# Side-chain swaps in a minibinder for a clan AA aspartic protease

The target is a clan AA aspartic protease from Salinibacter ruber.

Target sequence: MTIRHVTASGHVQIQIVVEDSNEGTHDVQALLDTGFNGALALPAQRIAALGLKRRGQVTAVLASGEERNVPTYRATVRVGRTRHSAVVAEAGESLVGMRLLWGFDLGIQCIDGGKVDLDRLS

Starting binder: DEELEELLSVFRAIAQQFASSGGPKEVKVRILRPRNVDTEKIEKAFKEIAKEYGIDSITVEFLDEKQ

The predicted pose of the binder on its target:
């Protein structure tokens, strides 16, 4: 069964495959977020469990003076049969963004339990 | 360069996340030195994105393996 659907709370849930640094493969559940321009965000505990290698860090100082740090990691991600080399941002939730959706026709039946289709564009 | 485009997409995503807070004023990027991309080209690309998001200052620091 396809692991893509609309939840009762109105989120789009999607399953992707993430390859760890040791050539293992893992099914990862994430929220599809078309407002997220990156590829993938994952919580720190998930990143550690997958053994993803550190890629870098973005540190920003906001106008308020607040300092924010976003560690980043590298992973290979599969959507369908397409593999992507992707940078993973550490965040409080697992998100799939537009970087990974690029090249797909996305169909969403916006209802509880609604169907979510990803079809490659030619 | 695929590696450069990947790095830029992450920076854009991070810059976008901060834009709703009035935007970042200063940003420091620390990344592992890419083996196949000219670092000047990377720095130029990051600076262009910084201008797009109204970031006043951006610093790119390249880390070497085993640091």
């Amino acid at each position: 069964m396809t692991i893509r659907h609309v939840t009762a709370s109105g989120h789009v849930q999607i399953q992707i495959v993430v390859e760890d640094s040791n050539e293992g493969t893992h099914d990862v559940q994430a929220l599809l977020d078309t407002g997220f321009n990156g590829a993938l965000a994952l919580p720190a505990q998930r990143i550690a469990a997958l053994g993803l290698k550190r890629r870098g860090q973005v540190t920003a100082v906001l106008a308020s003076g607040e300092e924010r740090n976003v560690p980043t990691y590298r992973a290979t991600v599969r959507v369908g049969r397409t593999r992507h080399s992707a940078v993973v941002a550490e965040a409080g939730e697992s998100l799939v963004g537009m970087r990974l959706l690029w090249g797909f026709d996305l169909g969403i039946q916006c209802i509880d339990g609604g169907k979510v289709d990803l079809d490659r564009l030619s | 360069d695929e590696e450069l485009e990947e790095l830029l997409s992450v920076f854009r995503a991070i810059a976008q996340q901060f834009a709703s807070s009035g935007g970042p004023k200063e940003v420091k990027v620390r990344i592992l030195r890419p083996r196949n991309v000219d670092t000047e080209k990377i720095e130029k690309a990051f600076k262009e994105i910084a201008k797009e998001y109204g970031i006043d200052s951006i610093t790119v620091e390249f880390l070497d393996e085993k640091q």

All structures and outcomes here are computed predictions; nothing has been measured.

## The binder's first strand and flanking loops

Trial 1 makes the swaps I31->E and L32->A. I31, ending the strand, grazes target R55 and G56, while L32 rests against R55 and pairs with its backbone. Together the swaps are predicted to strengthen binding greatly, and they enter the running best. E31 forms a salt bridge with target R55 and hydrogen bonds to T72 and the Q57 backbone, while A32 keeps the pairing. The glutamate's polar partners probably explain the gain, though neither swap is tested alone.

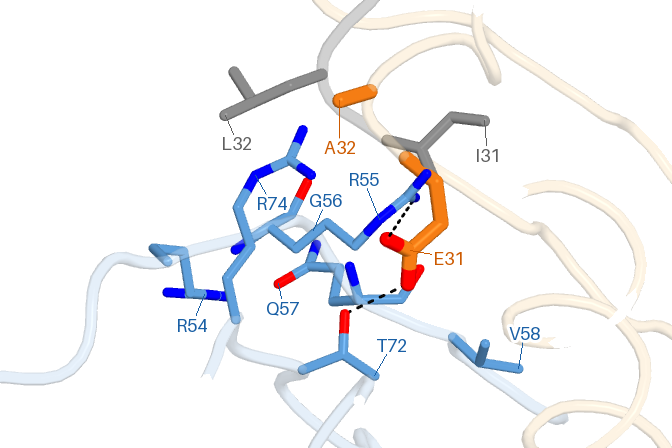
I31->E and L32->A near target R55, Q57 and T72, with old side chains gray, new ones orange and target residues blue. In every panel, a dashed line is a polar contact in that particular model; a bond that most other predictions lack is treated as absent in the text.

Trial 2 puts G22->M and P24->G in the loop before the strand, where G22 brushes target A63 and P24 brushes target A60 to L62. This is computed to be highly unfavorable. Neither replacement gains a firm contact. Losing proline's rigidity or glycine's freedom to turn may upset the loop.

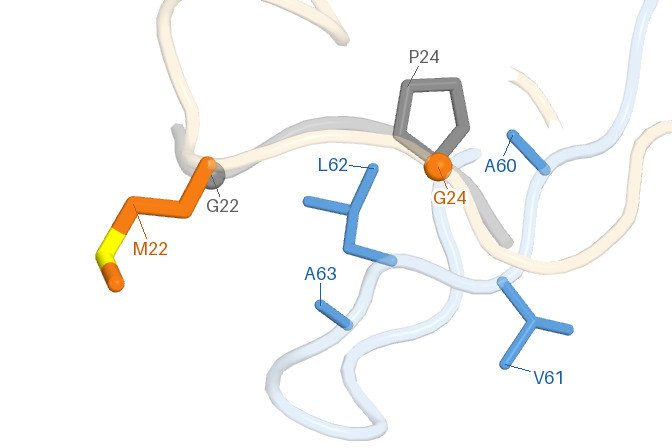
P24->G and G22->M beside target A60 to A63.

## The first helix and its neighboring strand

Trial 3 combines L7->M, F18->L and G23->L. In the helix, L7 lies against target R55, and F18 against target A60, L62, R68 and V70; loop residue G23 bonds to the target's A63 backbone. Affinity is expected to fall sharply. L23 keeps that bond, but M7 hardly reaches R55 and L18 loses L62 and V70. Leucine may be too small for the patch that the ring covers.

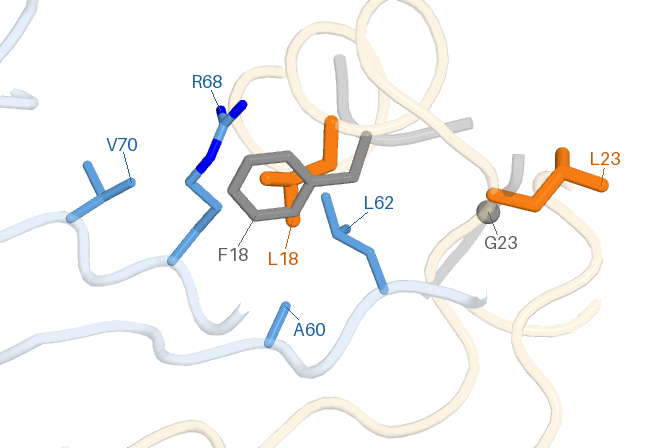
F18->L and G23->L with target A60, L62, R68 and V70.

Trial 4 tries E3->Y and E26->I. Helix residue E3 forms salt bridges with target R55 and R74, and strand residue E26 pairs with target V61. The swaps are predicted to weaken binding severely. The binder can no longer be placed reliably, so its contacts are unknown; removing the charge that faces the arginines is a plausible cause.

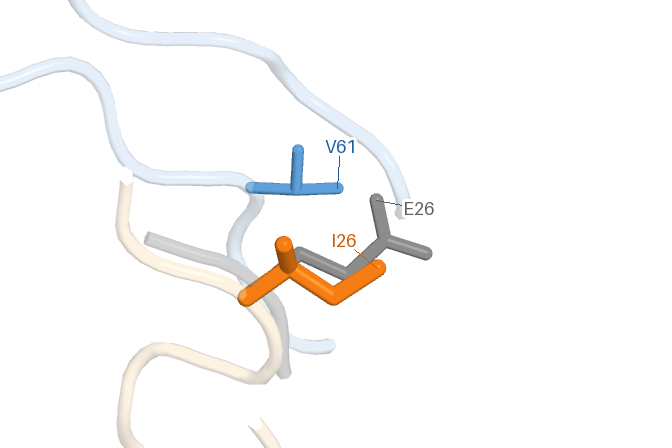
E26->I beside target V61.

Trial 5 brings L7->D, F11->L and K25->P. L7 touches target R55, F11 touches target V58, and K25 pairs with the target's V61 backbone. The set is computed to be very unfavorable, and no trustworthy complex emerges. Proline lacks the amide hydrogen used in strand pairing, and the helix loses nonpolar bulk; either could matter.

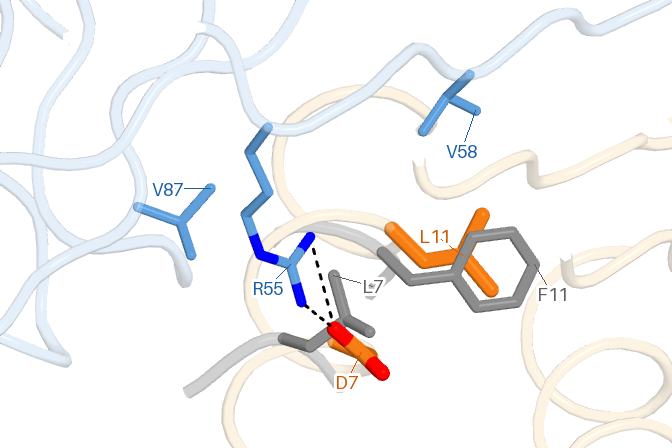
L7->D and F11->L near target R55, V58 and V87.

Trial 6 makes S9->H, G23->Y and E31->Y. S9 skims target N37, G38 and R99, G23 bonds to target A63, and E31 engages target R55, G56, Q57 and T72. These swaps are expected to reduce affinity greatly. H9 meets R99, Y23 keeps the backbone bond, and Y31 lies against target R55, G56 and V87. That ring seems a poor substitute for glutamate's salt bridge and hydrogen bonds.

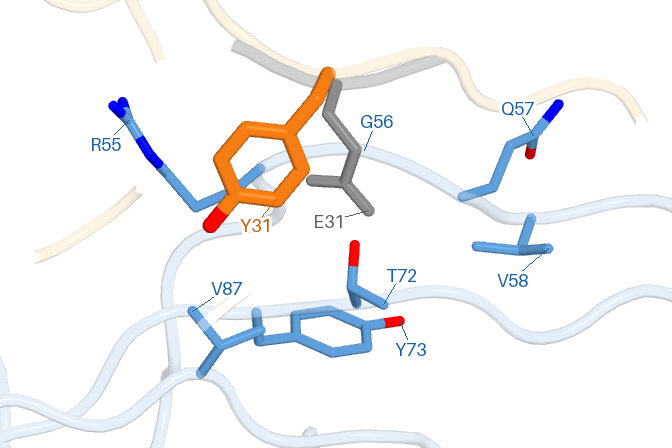
E31->Y among target R55, G56, T72 and V87.

Trial 7 tests E3->I, A13->L and E65->D. E3 bridges to target R55 and R74, A13 sits against target F36 and N37, and E65, in the binder's tail, also bridges to R74. Much weaker binding is predicted. I3 and D65 make no salt bridges, and L13 retains only F36. Lost charge pairing is the likeliest reason, with aspartate perhaps too short to reach.

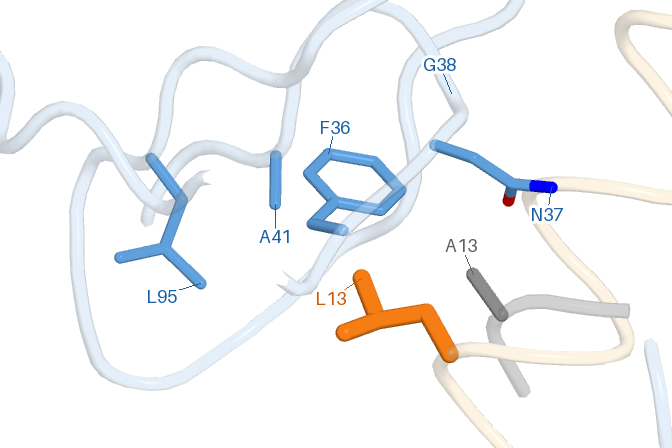
A13->L beside target F36, N37 and G38.

Trial 8 introduces V10->A, E26->R and R30->S. V10 contacts target V87, while E26 and R30 pair with the backbones of target V61 and Q57. The combination is computed to be favorable and becomes the running best. All those contacts persist, and binder S9 gains a hydrogen bond to the target's N37 backbone. The smaller A10 may let the helix settle differently, although the strand swaps could contribute.

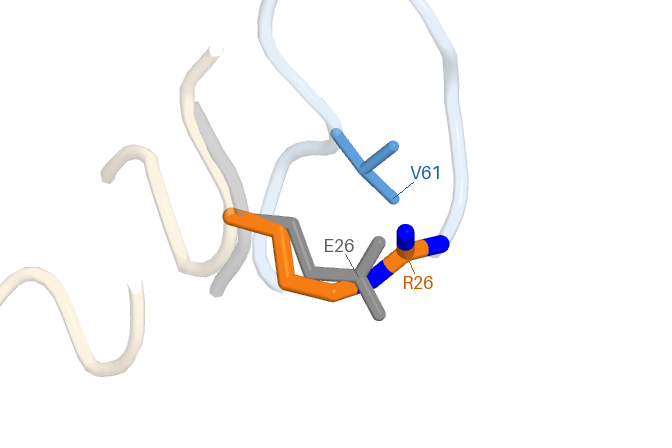
E26->R next to target V61.

## The rim of the interface

Trial 9 applies R12->N, S21->Q and P34->W. R12 lightly touches target N37, S21 target L62 and R68, and P34 target R55. A large reduction in affinity is expected. N12 gains contact with target F36 and N37, but W34 finds no steady partner, and binder E3 and L7 lose their hold on target R55. The binder appears to shift at that arginine's expense.

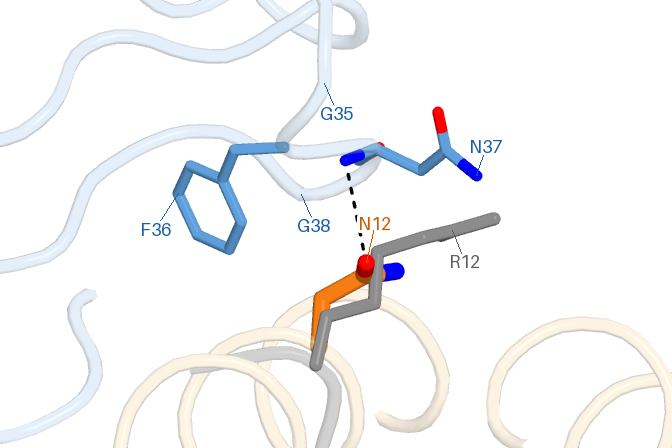
R12->N near target F36 and N37, with the old binder laid onto the new pose.

Trial 10 makes P24->Y, V27->Y and Y53->H. P24 grazes target A60 to L62, V27 meets target A60, and Y53, in the second helix, grazes target N37. Predicted binding is essentially unchanged, so the running best stays. Y24 spreads over target A60 to L62 and R68, Y27 keeps A60, and H53 has no lasting contact. Binder G23 loses its backbone bond to target A63, perhaps offsetting the added packing.

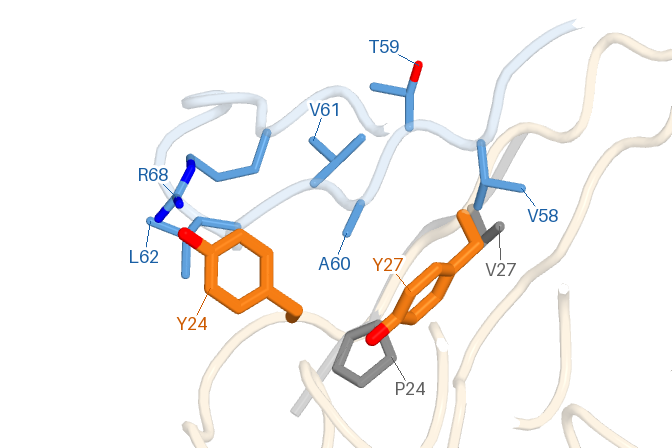
P24->Y and V27->Y along target A60, V61, L62 and R68.

## The helix face toward the target

Trial 11 combines E3->D, L7->F and K25->I. E3 bridges to target R55 and R74, L7 leans on R55, and K25 pairs with target V61 and touches A63. The swaps are computed to be strongly unfavorable. The binder's placement is too uncertain to read contacts, though a shorter acid or a bulky ring could disturb the fit around R55.

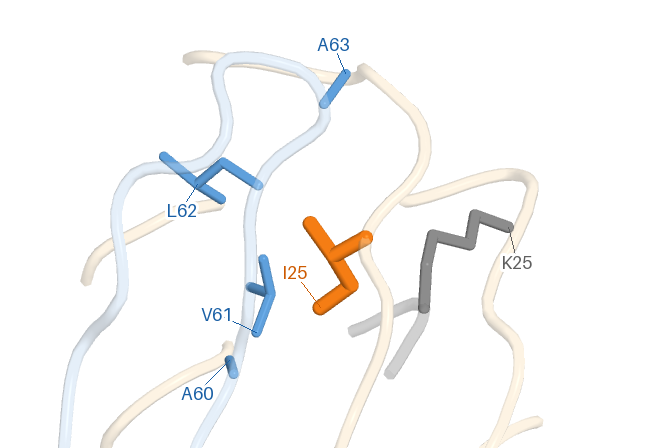
K25->I beside target A60 to A63.

Trial 12 tries E5->I, A10->E and L63->A. E5 skims target R99, A10 sits on target V87, and L63, in the second strand, skims target R55 and G56. Binding is predicted to weaken greatly. I5 stays peripheral and binder A63 loses touch, while E10 reaches the backbones of target A39 and A89. Those hydrogen bonds may not repay the cost of burying a charge beside V87.

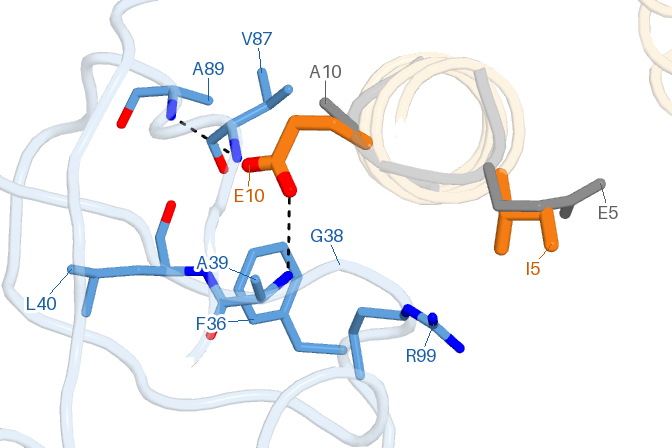
A10->E and E5->I with target A39, V87, A89 and R99.

Trial 13 pairs A10->V with R12->K, at positions that contact target V87 and graze target N37, respectively. The pair is expected to reduce affinity. Both keep their partners, but binder S9 loses its bond to N37 and binder E6 returns to target A86 and V87. This reverses the shift in trial 8, suggesting that alanine fits better, although K12 may share responsibility.

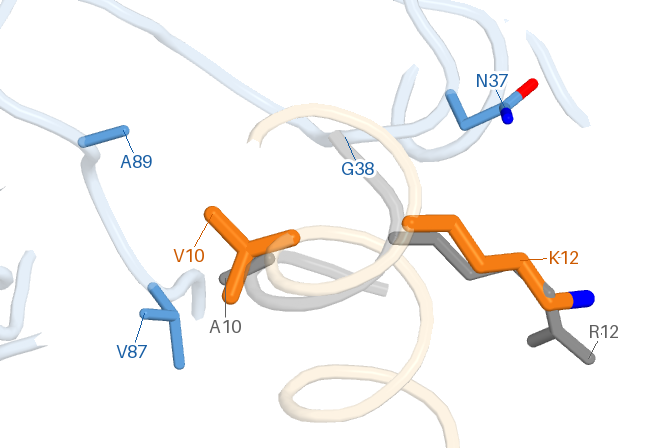
A10->V and R12->K near target N37, V87 and A89.

## Along the target's strand edge

Trial 14 makes the loop swaps G23->H, P24->V and N36->T. G23 bonds to the target's A63 backbone, P24 brushes target A60 to L62, and N36 has no stable target contact. The set is expected to enhance affinity and joins the running best. H23 keeps the bond and also rests against A63, V24 meets L62, and T36 stays unengaged. Binder S21 gains a hydrogen bond to target R68. A snugger loop is the likely benefit.

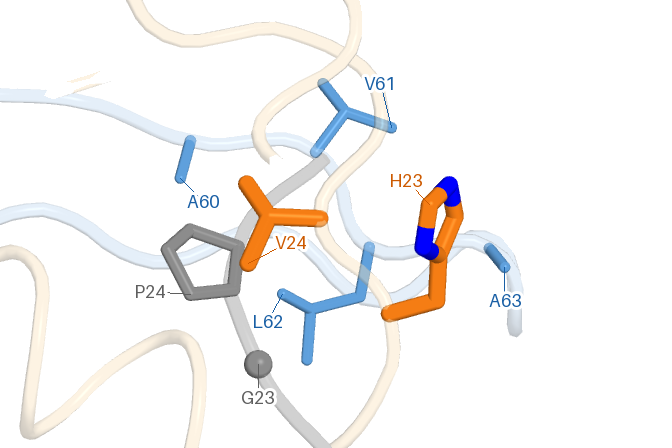
P24->V and G23->H beside target L62 and A63.

Trial 15 tests I14->T, K28->E and P34->M. I14 nestles among target V58, V70 and A89, K28 pairs with target T59, and P34 grazes target R55. The computed effect is highly unfavorable. E28 preserves the pairing and M34 makes no steady contact, while T14 holds only V58. A small polar residue probably underfills this hydrophobic patch.

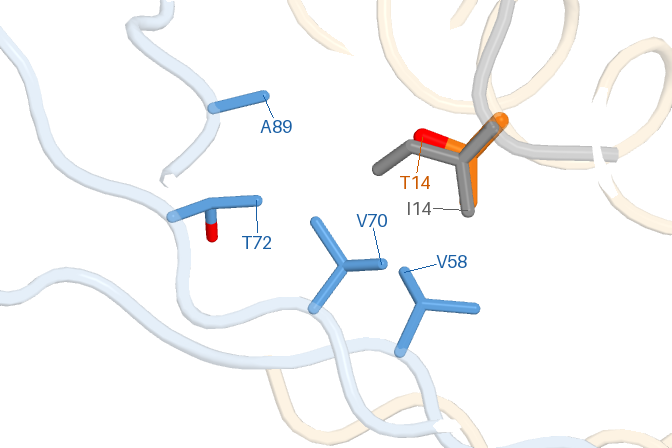
I14->T among target V58, V70, T72 and A89.

Trial 16 brings E5->L, R26->E and K28->R. E5 skims target R99, while R26 and K28 pair with target V61 and T59. The swaps are computed to be roughly neutral and are not kept. L5 remains marginal, and E26 and R28 retain their pairing, which suggests that the backbone matters more here than side-chain identity.

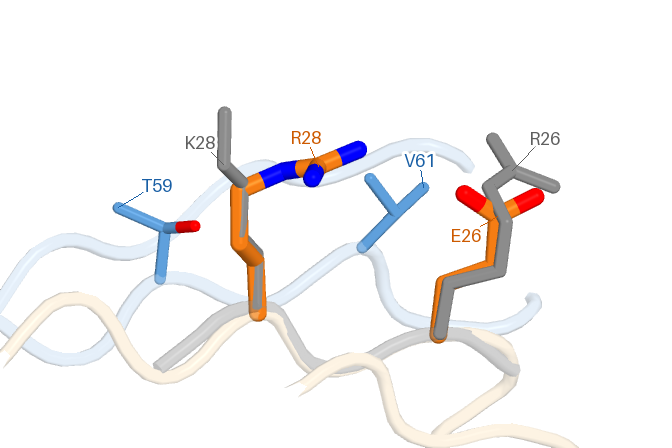
R26->E and K28->R opposite target T59 and V61.

## The whole interface

The best design comes from trial 14 and is predicted to bind far more strongly than the start. It carries V10->A, G23->H, P24->V, E26->R, R30->S, I31->E, L32->A and N36->T.

Final binder: DEELEELLSAFRAIAQQFASSGHVKRVKVSEARPRTVDTEKIEKAFKEIAKEYGIDSITVEFLDEKQ

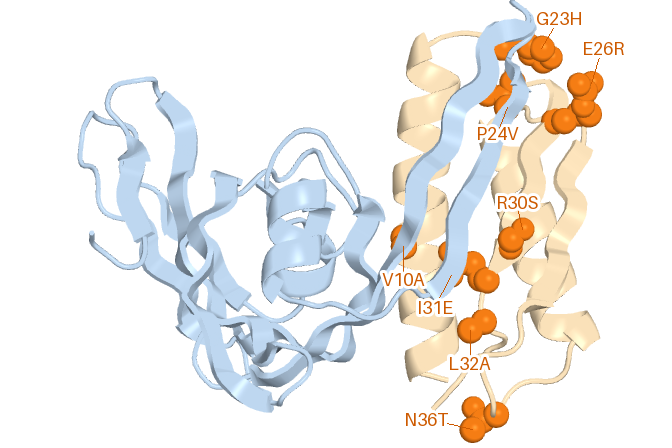
The final complex, with the target pale blue, the binder pale orange and side chains that differ from the start as orange spheres.

Because the swaps come in groups, preferences at single positions are inferences. The predictions favor glutamates at binder positions 3, 31 and 65, facing target R55 and R74. On the helix, they favor L7 against target R55, small alanines at 10 and 13, and large hydrophobic residues at 11, 14 and 18 over the patch around target V58 and V70. They also favor a strand that pairs through its backbone from position 25 to 32, preceded by a loop in which H23 and V24 meet target A63 and L62.

The predictions disfavor removing or shortening those glutamates, burying a charge at position 10, shrinking the hydrophobic anchors, or putting proline in the paired strand. Added contacts at the rim do not appear to make up for a looser hold on target R55.